# Mutating an antibody Fv against archaeal ATP synthase subunit alpha

The target was ATP synthase subunit alpha from Archaea, possibly one domain of it: MSAEIFKVAGPVVVATGMDAQMYDVVYVGKEELMGEVIQIEGEKSYIQVYEDTTGVKPGEPVKKHRTTTIRRTRSGPTRLDL

The starting Fv, with heavy and light chains each numbered sequentially: VH: QVQLQESGPGLVKPSETLSLTCTVSGFSVRYYNSHWVRQAPGKGLEWLGVIIAGVGAKYNTPFTSRLTISVDTSKNQFSLKLSSVTAADTAVYYCARTLRGAFDHWGQGTLVTVSS VL: EIVLTQSPDFQSVTPKEKVTITCRASQSVNSNLHWYQQKPDQSPKLLIKHASELESGIPSRFSGSGSGTDFTLTINSLEAEDAATYYCQQHLKWPVTFGQGTKLEIK

In silico complex, binder last:
């Protein structure tokens, strides 16, 4: 089951199909907006996105942040801020 | 730079409503969890609740009947109303935000005294 | 509700000594345990996040360890400015909870 957006509720995105833990860092939608898991209810994960979710739609992908790997530069919070 | 600042009356009469506002800069209350925490004189930290834009508020169990936390994203503010106060509600009230469950920024705190 | 119990409640210590404060959770919080320093008349300040991650701007003499239910904050060589009350906090589960605090005084 692939992780994808089930619902967008303002700055919070609900995802399904993600084997998430609380406070996992995730990337939401085609734009890969950074956020964190703030609540888990069954198969639904509630993600607080750190920036505007305008244009993010149900069915778009959600990806977990891979910890402790070498990554290219990204905007928003850094690993030290998380 | 992230800053939070509490404001509101420092003296509230018993049975009345304590009302505080937290004014935020350096981040948007729309995208982060915003909390109220209090500390009675000489005592430890007590979590009151959180407001999560788009989801709603969650309250610590003892306060579910008296506490309302709200957010005004257009003003970048969030607020606390605690009804039916008694002397036991005298405390320093802090607003704070969390990032991945940790309170990384706190307001300076405001003392609210409940007294006749 | 996850109860956090700190030990000791109070400790009087000599500068340059190593100080250890413990926090025990009533159930596992994995690594979602954070440490704060609060000086008199000041707001709490985040020291350690996620059990062992030093917050930016915090002196390296502070360190944290542990996972699950047992956690330790260590101050390697105590400085006079470290006199404060220290709290642990978890947010793996609602509600957010804090330990009762550990007050450190300098001899």
């Amino acid at each position: 089951m692939s992780a994808e957006i089930f619902k967008v509720a303002g700055p919070v995105v609900v995802a399904t199909g993600m084997d998430a833990q609380m406070y996992d860092v995730v990337y939401v939608g085609k734009e890969e907006l950074m956020g964190e898991v703030i609540q888990i209810e069954g198969e639904k994960s509630y993600i607080q996105v750190y920036e505007d979710t305008t244009g993010v739609k149900p069915g778009e992908p959600v990806k977990k942040h891979r910890t402790t790997t070498i990554r290219r530069t990204r905007s928003g919070p850094t690993r030290l801020d998380l | 730079q992230v800053q939070l600042q509490e404001s509101g009356p420092g003296l509230v009469k018993p049975s009345e409503t304590l009302s505080l506002t937290c004014t935020v800069s350096g981040f948007s209350v729309r995208y982060y969890n915003s909390h109220w925490v209090r500390q009675a004189p000489g005592k430890g930290l007590e979590w009151l609740g959180v407001i999560i834009a788009g989801v709603g508020a969650k309250y610590n169990t003892p306060f579910t009947s008296r506490l309302t936390i709200s957010v005004d994203t257009s003003k970048n503010q969030f607020s606390l109303k605690l009804s039916s106060v008694t002397a036991a509600d005298t405390a320093v009230y802090y607003c704070a935000r969390t990032l991945r469950g940790a309170f990384d920024h706190w307001g300076q705190g405001t003392l609210v005294t409940v007294s006749s | 509700e996850i109860v956090l119990t700190q030990s000791p409640d109070f400790q009087s210590v000599t500068p340059k000594e190593k100080v250890t404060i413990t926090c025990r959770a009533s159930q596992s919080v994995n690594s979602n345990l954070h440490w704060y320093q609060q000086k008199p008349d000041q707001s709490p300040k985040l020291l350690i996040k996620h059990a062992s991650e030093l917050e930016s701007g915090i002196p390296s003499r502070f360190s944290g360890s542990g996972s699950g239910t047992d956690f330790t904050l260590t101050i390697n060589s105590l400085e006079a400015e470290d006199a404060a009350t220290y709290y642990c906090q978890q947010h793996l589960k609602w509600p957010v909870t804090f330990g009762q605090g550990t007050k450190l005084e300098i001899k």

All structures and binding effects described here were predicted by computation, not measured at the bench.

## 1. Heavy positions 99 and 101

Two heavy-chain mutations came together: L to Y at position 99 and G to I at position 101. Heavy L99 had rested against target Y50, D81 and L82, while heavy G101 grazed target Y23 and E36. The result was a large loss of predicted affinity. No reliable pose emerged; added bulk at either position may have crowded the interface.

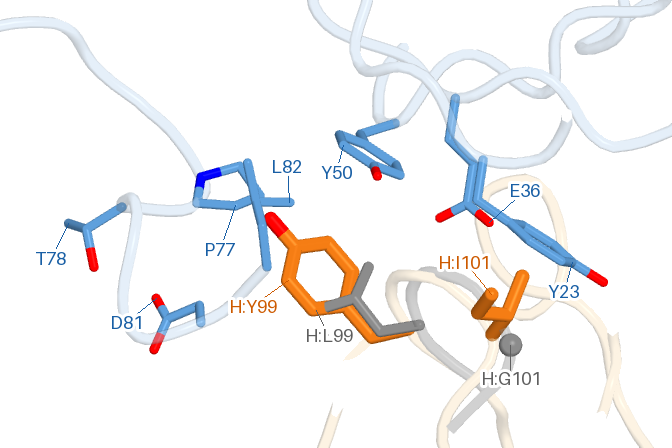
Heavy L to Y at 99 and G to I at 101, overlaid on the parent's pose near target Y23, E36 and Y50, with old side chains gray, new ones orange and target residues blue. Here and below, any dashes link polar atoms that lie close in one sampled model; some don't hold up in repeat predictions, and the text doesn't count them.

## 2. Light position 91

The mutation H to G at light position 91 removed a ring that packed against and hydrogen-bonded to target Y23. Following this change, predicted binding was severely impaired. The binder could not be placed with confidence, suggesting that the starting interface depended on that ring.

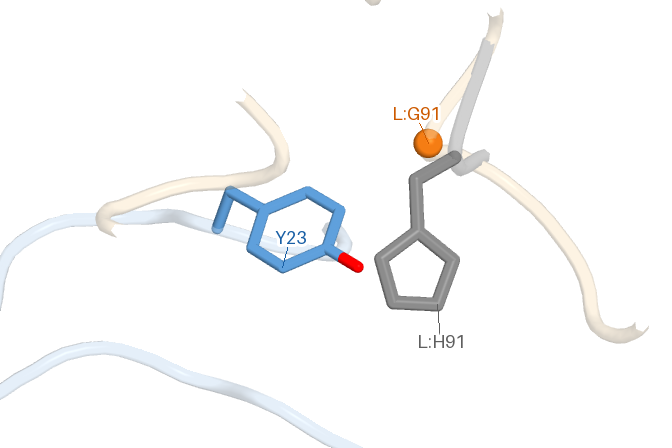
Light H to G at 91, overlaid on the parent's pose beside target Y23.

## 3. Heavy position 100

This variant changed R to D at heavy position 100. The arginine had lain against target V25 and L82 and hydrogen-bonded to the backbone of target Y23, while its own backbone bonded to target E36. With aspartate in place, the modeled binder fell far behind the parent. Its pose was uncertain, but a short acid probably could not span these contacts and may have been repelled by target E36.

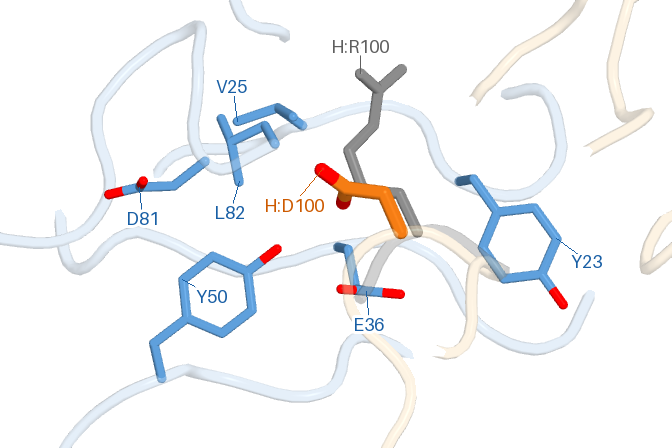
Heavy R to D at 100, overlaid on the parent's pose near target Y23, V25 and E36.

## 4. Heavy position 101

Here G to F at heavy position 101 replaced the glycine that skimmed target Y23 and E36. The variant was predicted to bind far more loosely. It had no dependable pose. Glycine fits tight spaces and permits unusual backbone angles, and either property may have been needed.

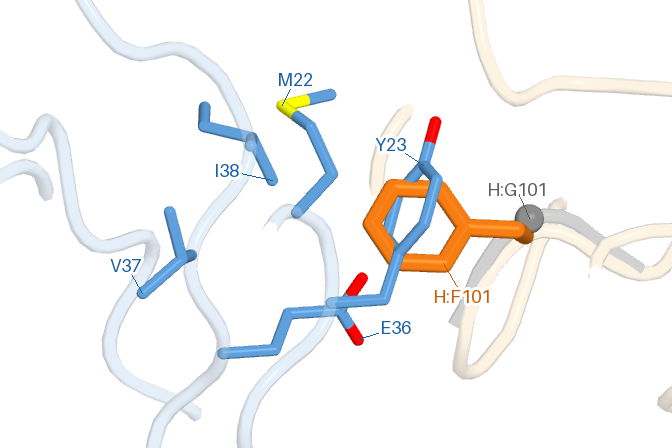
Heavy G to F at 101, overlaid on the parent's pose near target Y23, E36 and I38.

## 5. Heavy position 53

The mutation A to I at heavy position 53 enlarged a residue that scarcely reached target P11 and V12. When it was modeled, the complex was stabilized, and this variant became the parent.

Isoleucine packed against target P11, probably burying more of that nonpolar ring. Elsewhere, heavy K58 gained a hydrogen bond to target Q39, and light L92 met target M22. Heavy R100 gained packing against target Y23 as light H91 lost it.

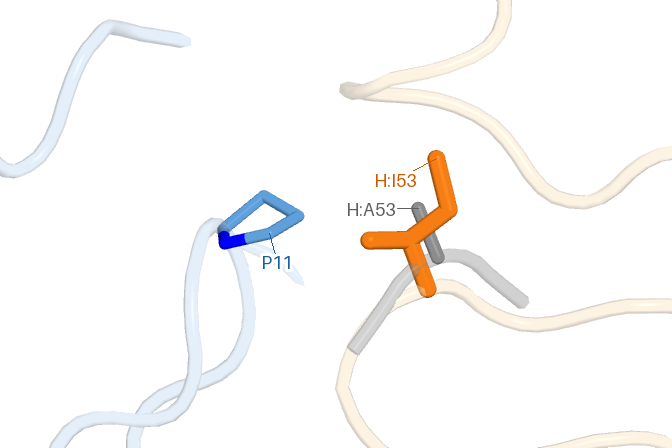
Heavy A to I at 53, beside target P11.

## 6. Heavy position 33 and light position 94

This variant paired N to L at heavy position 33 with W to R at light position 94. In the parent, both old residues brushed target I38, and the asparagine also grazed target Q48. The pair brought a large gain in predicted affinity and was carried forward.

Heavy L33 settled against target I38 and Q48, and light R94 replaced heavy K58 as the hydrogen-bond partner of target Q39. Heavy R30 added a backbone bond to target Q48, and heavy R100 packed against target E36. Both closer nonpolar packing and arginine's long polar reach plausibly helped, though their shares could not be separated.

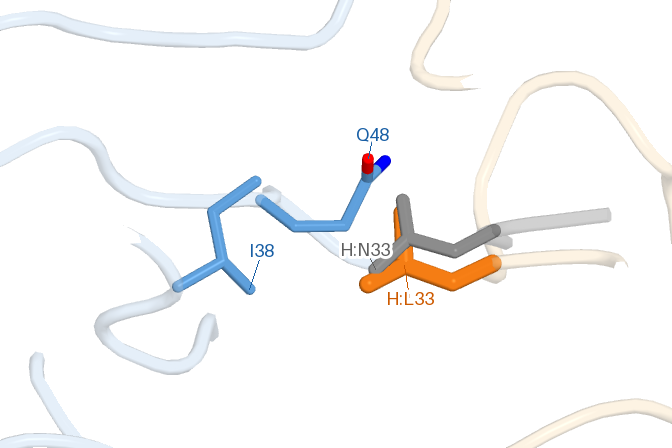
Heavy N to L at 33, beside target I38 and Q48.

## 7. Heavy position 99 and light position 94

The mutations were L to N at heavy position 99, which touched target Y50 and L82, and R to L at light position 94, which bonded to target Q39. Following them, computed binding deteriorated sharply. No trustworthy pose remained. Leucine's side chain cannot hydrogen-bond and asparagine offers little nonpolar surface, so either could have been responsible.

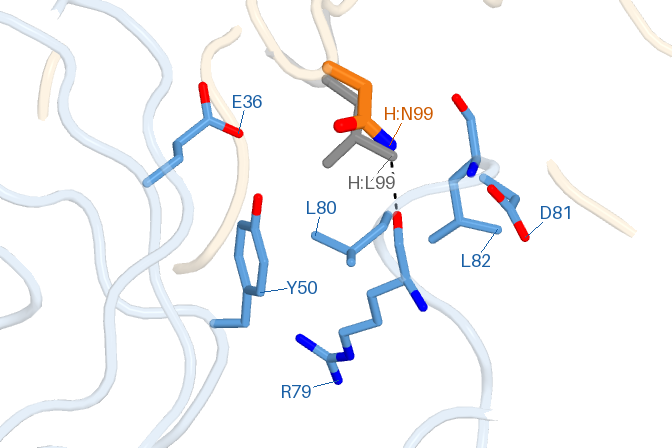
Heavy L to N at 99, near target Y50 and L82.

## 8. Heavy position 53 and light position 93

Here I to A at heavy position 53 accompanied K to N at light position 93. The isoleucine had leaned on target P11; the lysine had no lasting target contact. With both in place, the binder was predicted to underperform the parent by a wide margin. Alanine hardly reached target P11, light N93 made no steady contact, and light R94 lost its bond to target Q39. The smaller residue at heavy 53 was the likelier cause, given variant 5.

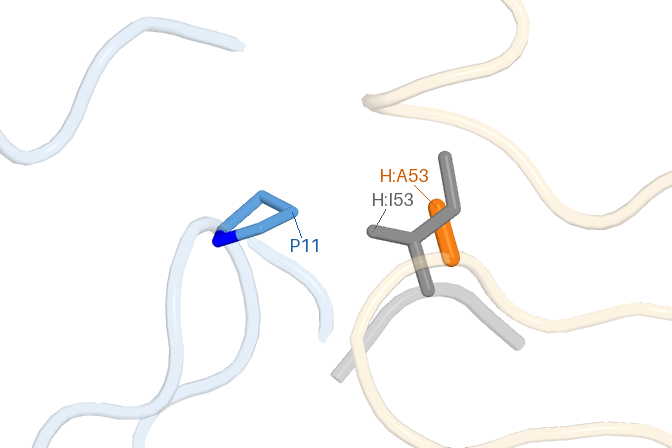
Heavy I to A at 53, beside target P11.

## 9. Heavy position 99

The mutation L to I at heavy position 99 reshaped the side chain lying against target Y50 and L82. This variant was expected to bind about as tightly as the parent, which was retained. Isoleucine only skimmed target E36 and Y50, suggesting that leucine's exact packing was dispensable.

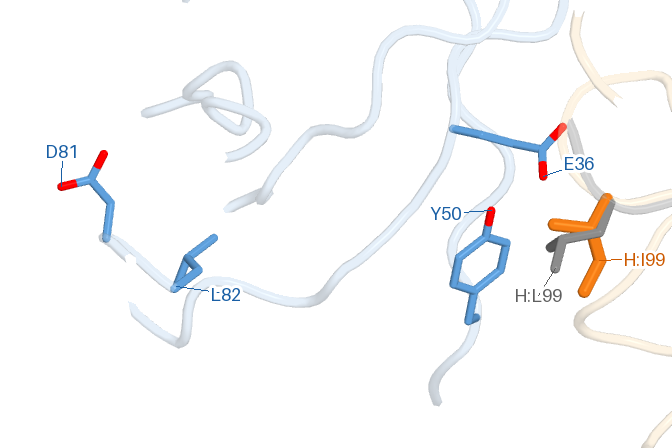
Heavy L to I at 99, near target E36, Y50 and L82.

## 10. Heavy position 32

This variant changed Y to E at heavy position 32, whose ring had met target Y50. When it was modeled, the complex was strongly destabilized. The pose shifted, and glutamate merely brushed target Q48. Heavy Y31 lost its backbone bond to target Q48, and heavy R100 its packing against target E36. The aromatic contact had probably helped orient the binder.

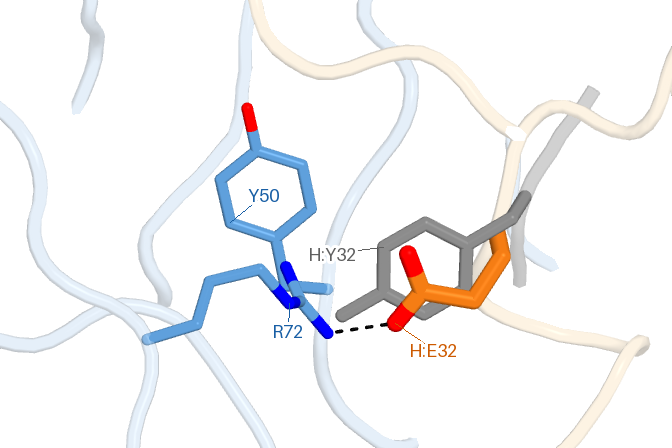
Heavy Y to E at 32, near target Y50 and R72.

## 11. Heavy position 31 and light position 56

The mutations were Y to L at heavy position 31 and S to R at light position 56. The tyrosine had spanned target P11, Y50, E51 and D52; the serine had no steady partner. Predicted affinity dropped steeply.

Leucine kept the backbone bond to target Q48 but lost target P11 and D52, and light R56 engaged nothing consistently. Some packing against target M22 and E36 also disappeared. Leucine was probably too small to replace the broad ring, although it was not tested alone.

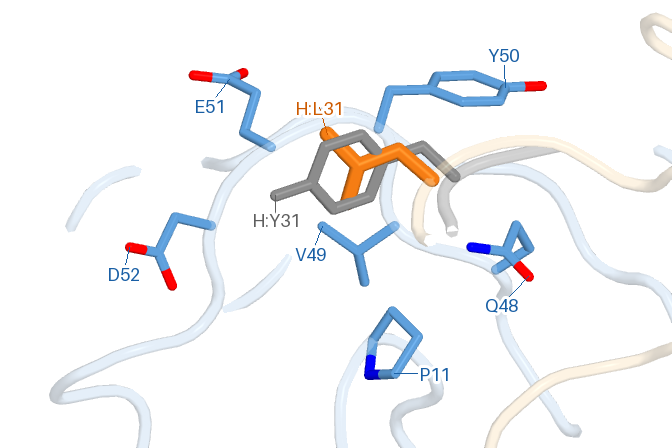
Heavy Y to L at 31, near target P11, Y50, E51 and D52.

## 12. Heavy position 100 and light position 32

Here R to I at heavy position 100 came with N to W at light position 32. The arginine had contacted target Y23, V25, E36 and L82, and the asparagine target Y23. Following these mutations, predicted binding was impaired. Both new residues packed against target Y23, and the backbone bond to target E36 survived. Arginine's other hydrogen bonds and wider packing vanished, which may explain the decline.

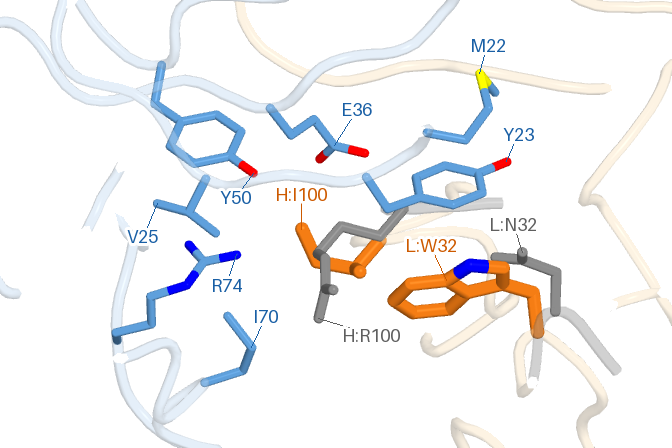
Heavy R to I at 100 and light N to W at 32, near target Y23, V25 and E36.

## 13. Heavy position 31 and light position 92

This variant combined Y to D at heavy position 31, which covered target P11 and Y50 through D52, with L to V at light position 92, which touched target M22. With these in place, the modeled binder trailed the parent badly. No pose was convincing. Aspartate may have been repelled by target E51 and D52, and valine may have fallen short of target M22.

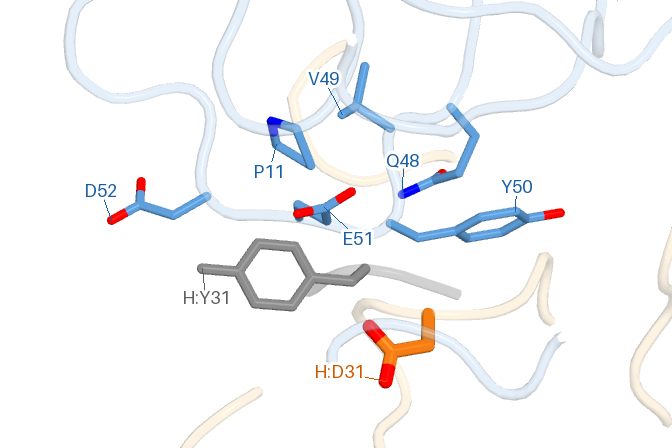
Heavy Y to D at 31, near target P11, E51 and D52.

## 14. Light position 91

The mutation H to G at light position 91 was tried on the current parent, where histidine hydrogen-bonded to target Y23 through both side chain and backbone. The variant was predicted to bind more tightly and became the parent.

Only the backbone bond remained, so the contacts did not explain the gain. The contrast with variant 2 suggested that the intervening mutations had made the ring dispensable.

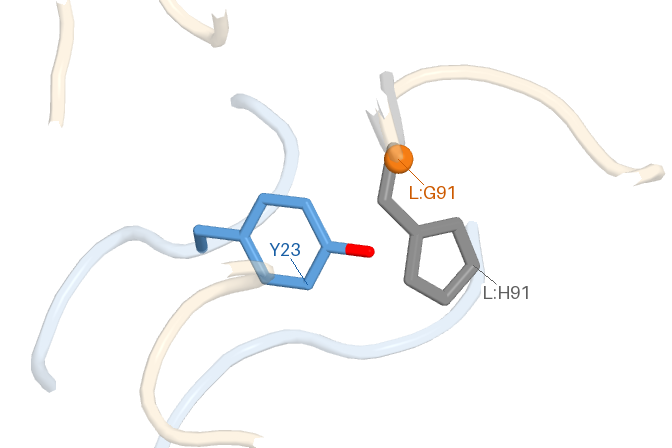
Light H to G at 91, beside target Y23.

## 15. Heavy positions 54 and 99

The heavy chain received G to Y at position 54, which grazed target A9, and L to R at position 99, which rested on target Y50. When these were modeled, the complex was greatly destabilized. Tyrosine packed against target A9 and arginine against target Y50, but light R94 lost its bond to target Q39. Either larger residue may have disturbed the fit elsewhere.

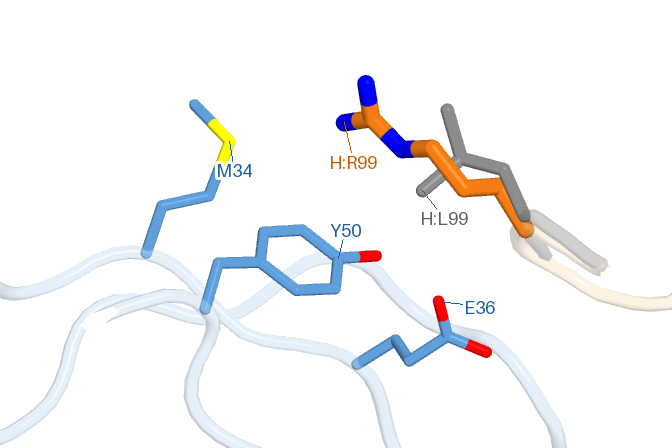
Heavy L to R at 99, with the parent overlaid on the new pose, near target M34, E36 and Y50.

## 16. Heavy position 100

This variant changed R to N at heavy position 100, where arginine stretched across target Y23, V25 and E36. A large loss of predicted affinity resulted. Asparagine added a hydrogen bond to target E36 but gave up the bond to the backbone of target Y23 and the packing against target V25 and E36. Arginine's length and charge apparently mattered more than the new bond.

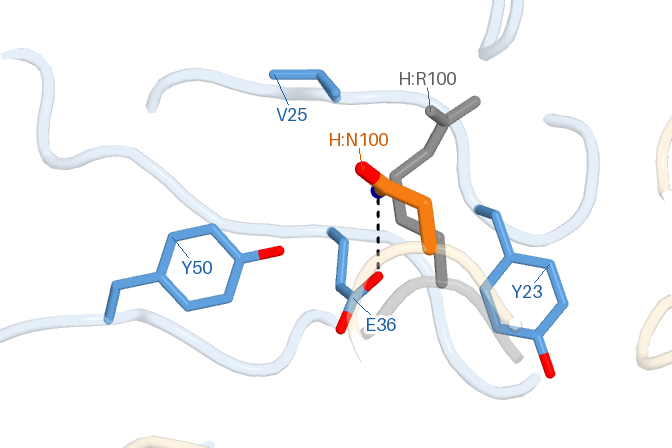
Heavy R to N at 100, near target Y23, V25 and E36.

## 17. Heavy position 101

The mutation G to R at heavy position 101 added a long, basic side chain where glycine lightly touched target Y23 and E36. Following it, predicted binding was much weaker. No reliable pose was found, despite the nearby acid. As with phenylalanine and possibly isoleucine, space or backbone geometry was the likely obstacle.

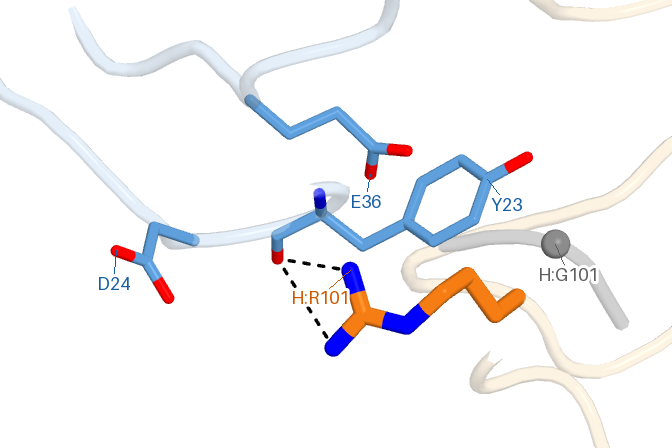
Heavy G to R at 101, near target Y23, D24 and E36.

## What the predictions favored

Variant 14 was the best design, with predicted binding far better than the start. It carried heavy L33 and I53 and light G91 and R94.

Its sequence: VH: QVQLQESGPGLVKPSETLSLTCTVSGFSVRYYLSHWVRQAPGKGLEWLGVIIIGVGAKYNTPFTSRLTISVDTSKNQFSLKLSSVTAADTAVYYCARTLRGAFDHWGQGTLVTVSS VL: EIVLTQSPDFQSVTPKEKVTITCRASQSVNSNLHWYQQKPDQSPKLLIKHASELESGIPSRFSGSGSGTDFTLTINSLEAEDAATYYCQQGLKRPVTFGQGTKLEIK

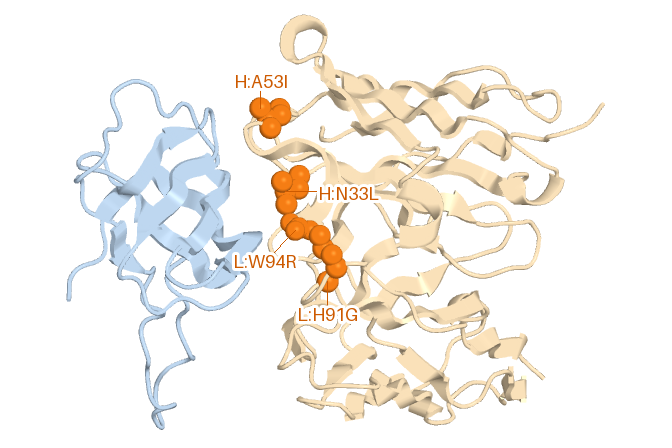
The final complex, with the target pale blue, the binder pale orange and side chains differing from the start as orange spheres.

The predictions favored aromatic rings at heavy 31 and 32 around target Y50, and branched nonpolar residues at heavy 53, against target P11, and heavy 99, where leucine and isoleucine served about equally. Heavy 100 did best as arginine, reaching across target Y23, V25 and E36. Heavy L33, against target I38 and Q48, and light R94, bonded to target Q39, were favored as a pair. Glycine at light 91 helped only in the design already carrying that pair and heavy I53.

The predictions disfavored bulky replacements for heavy G101, shorter side chains at heavy 100, and acids at heavy 32, 100 and probably 31.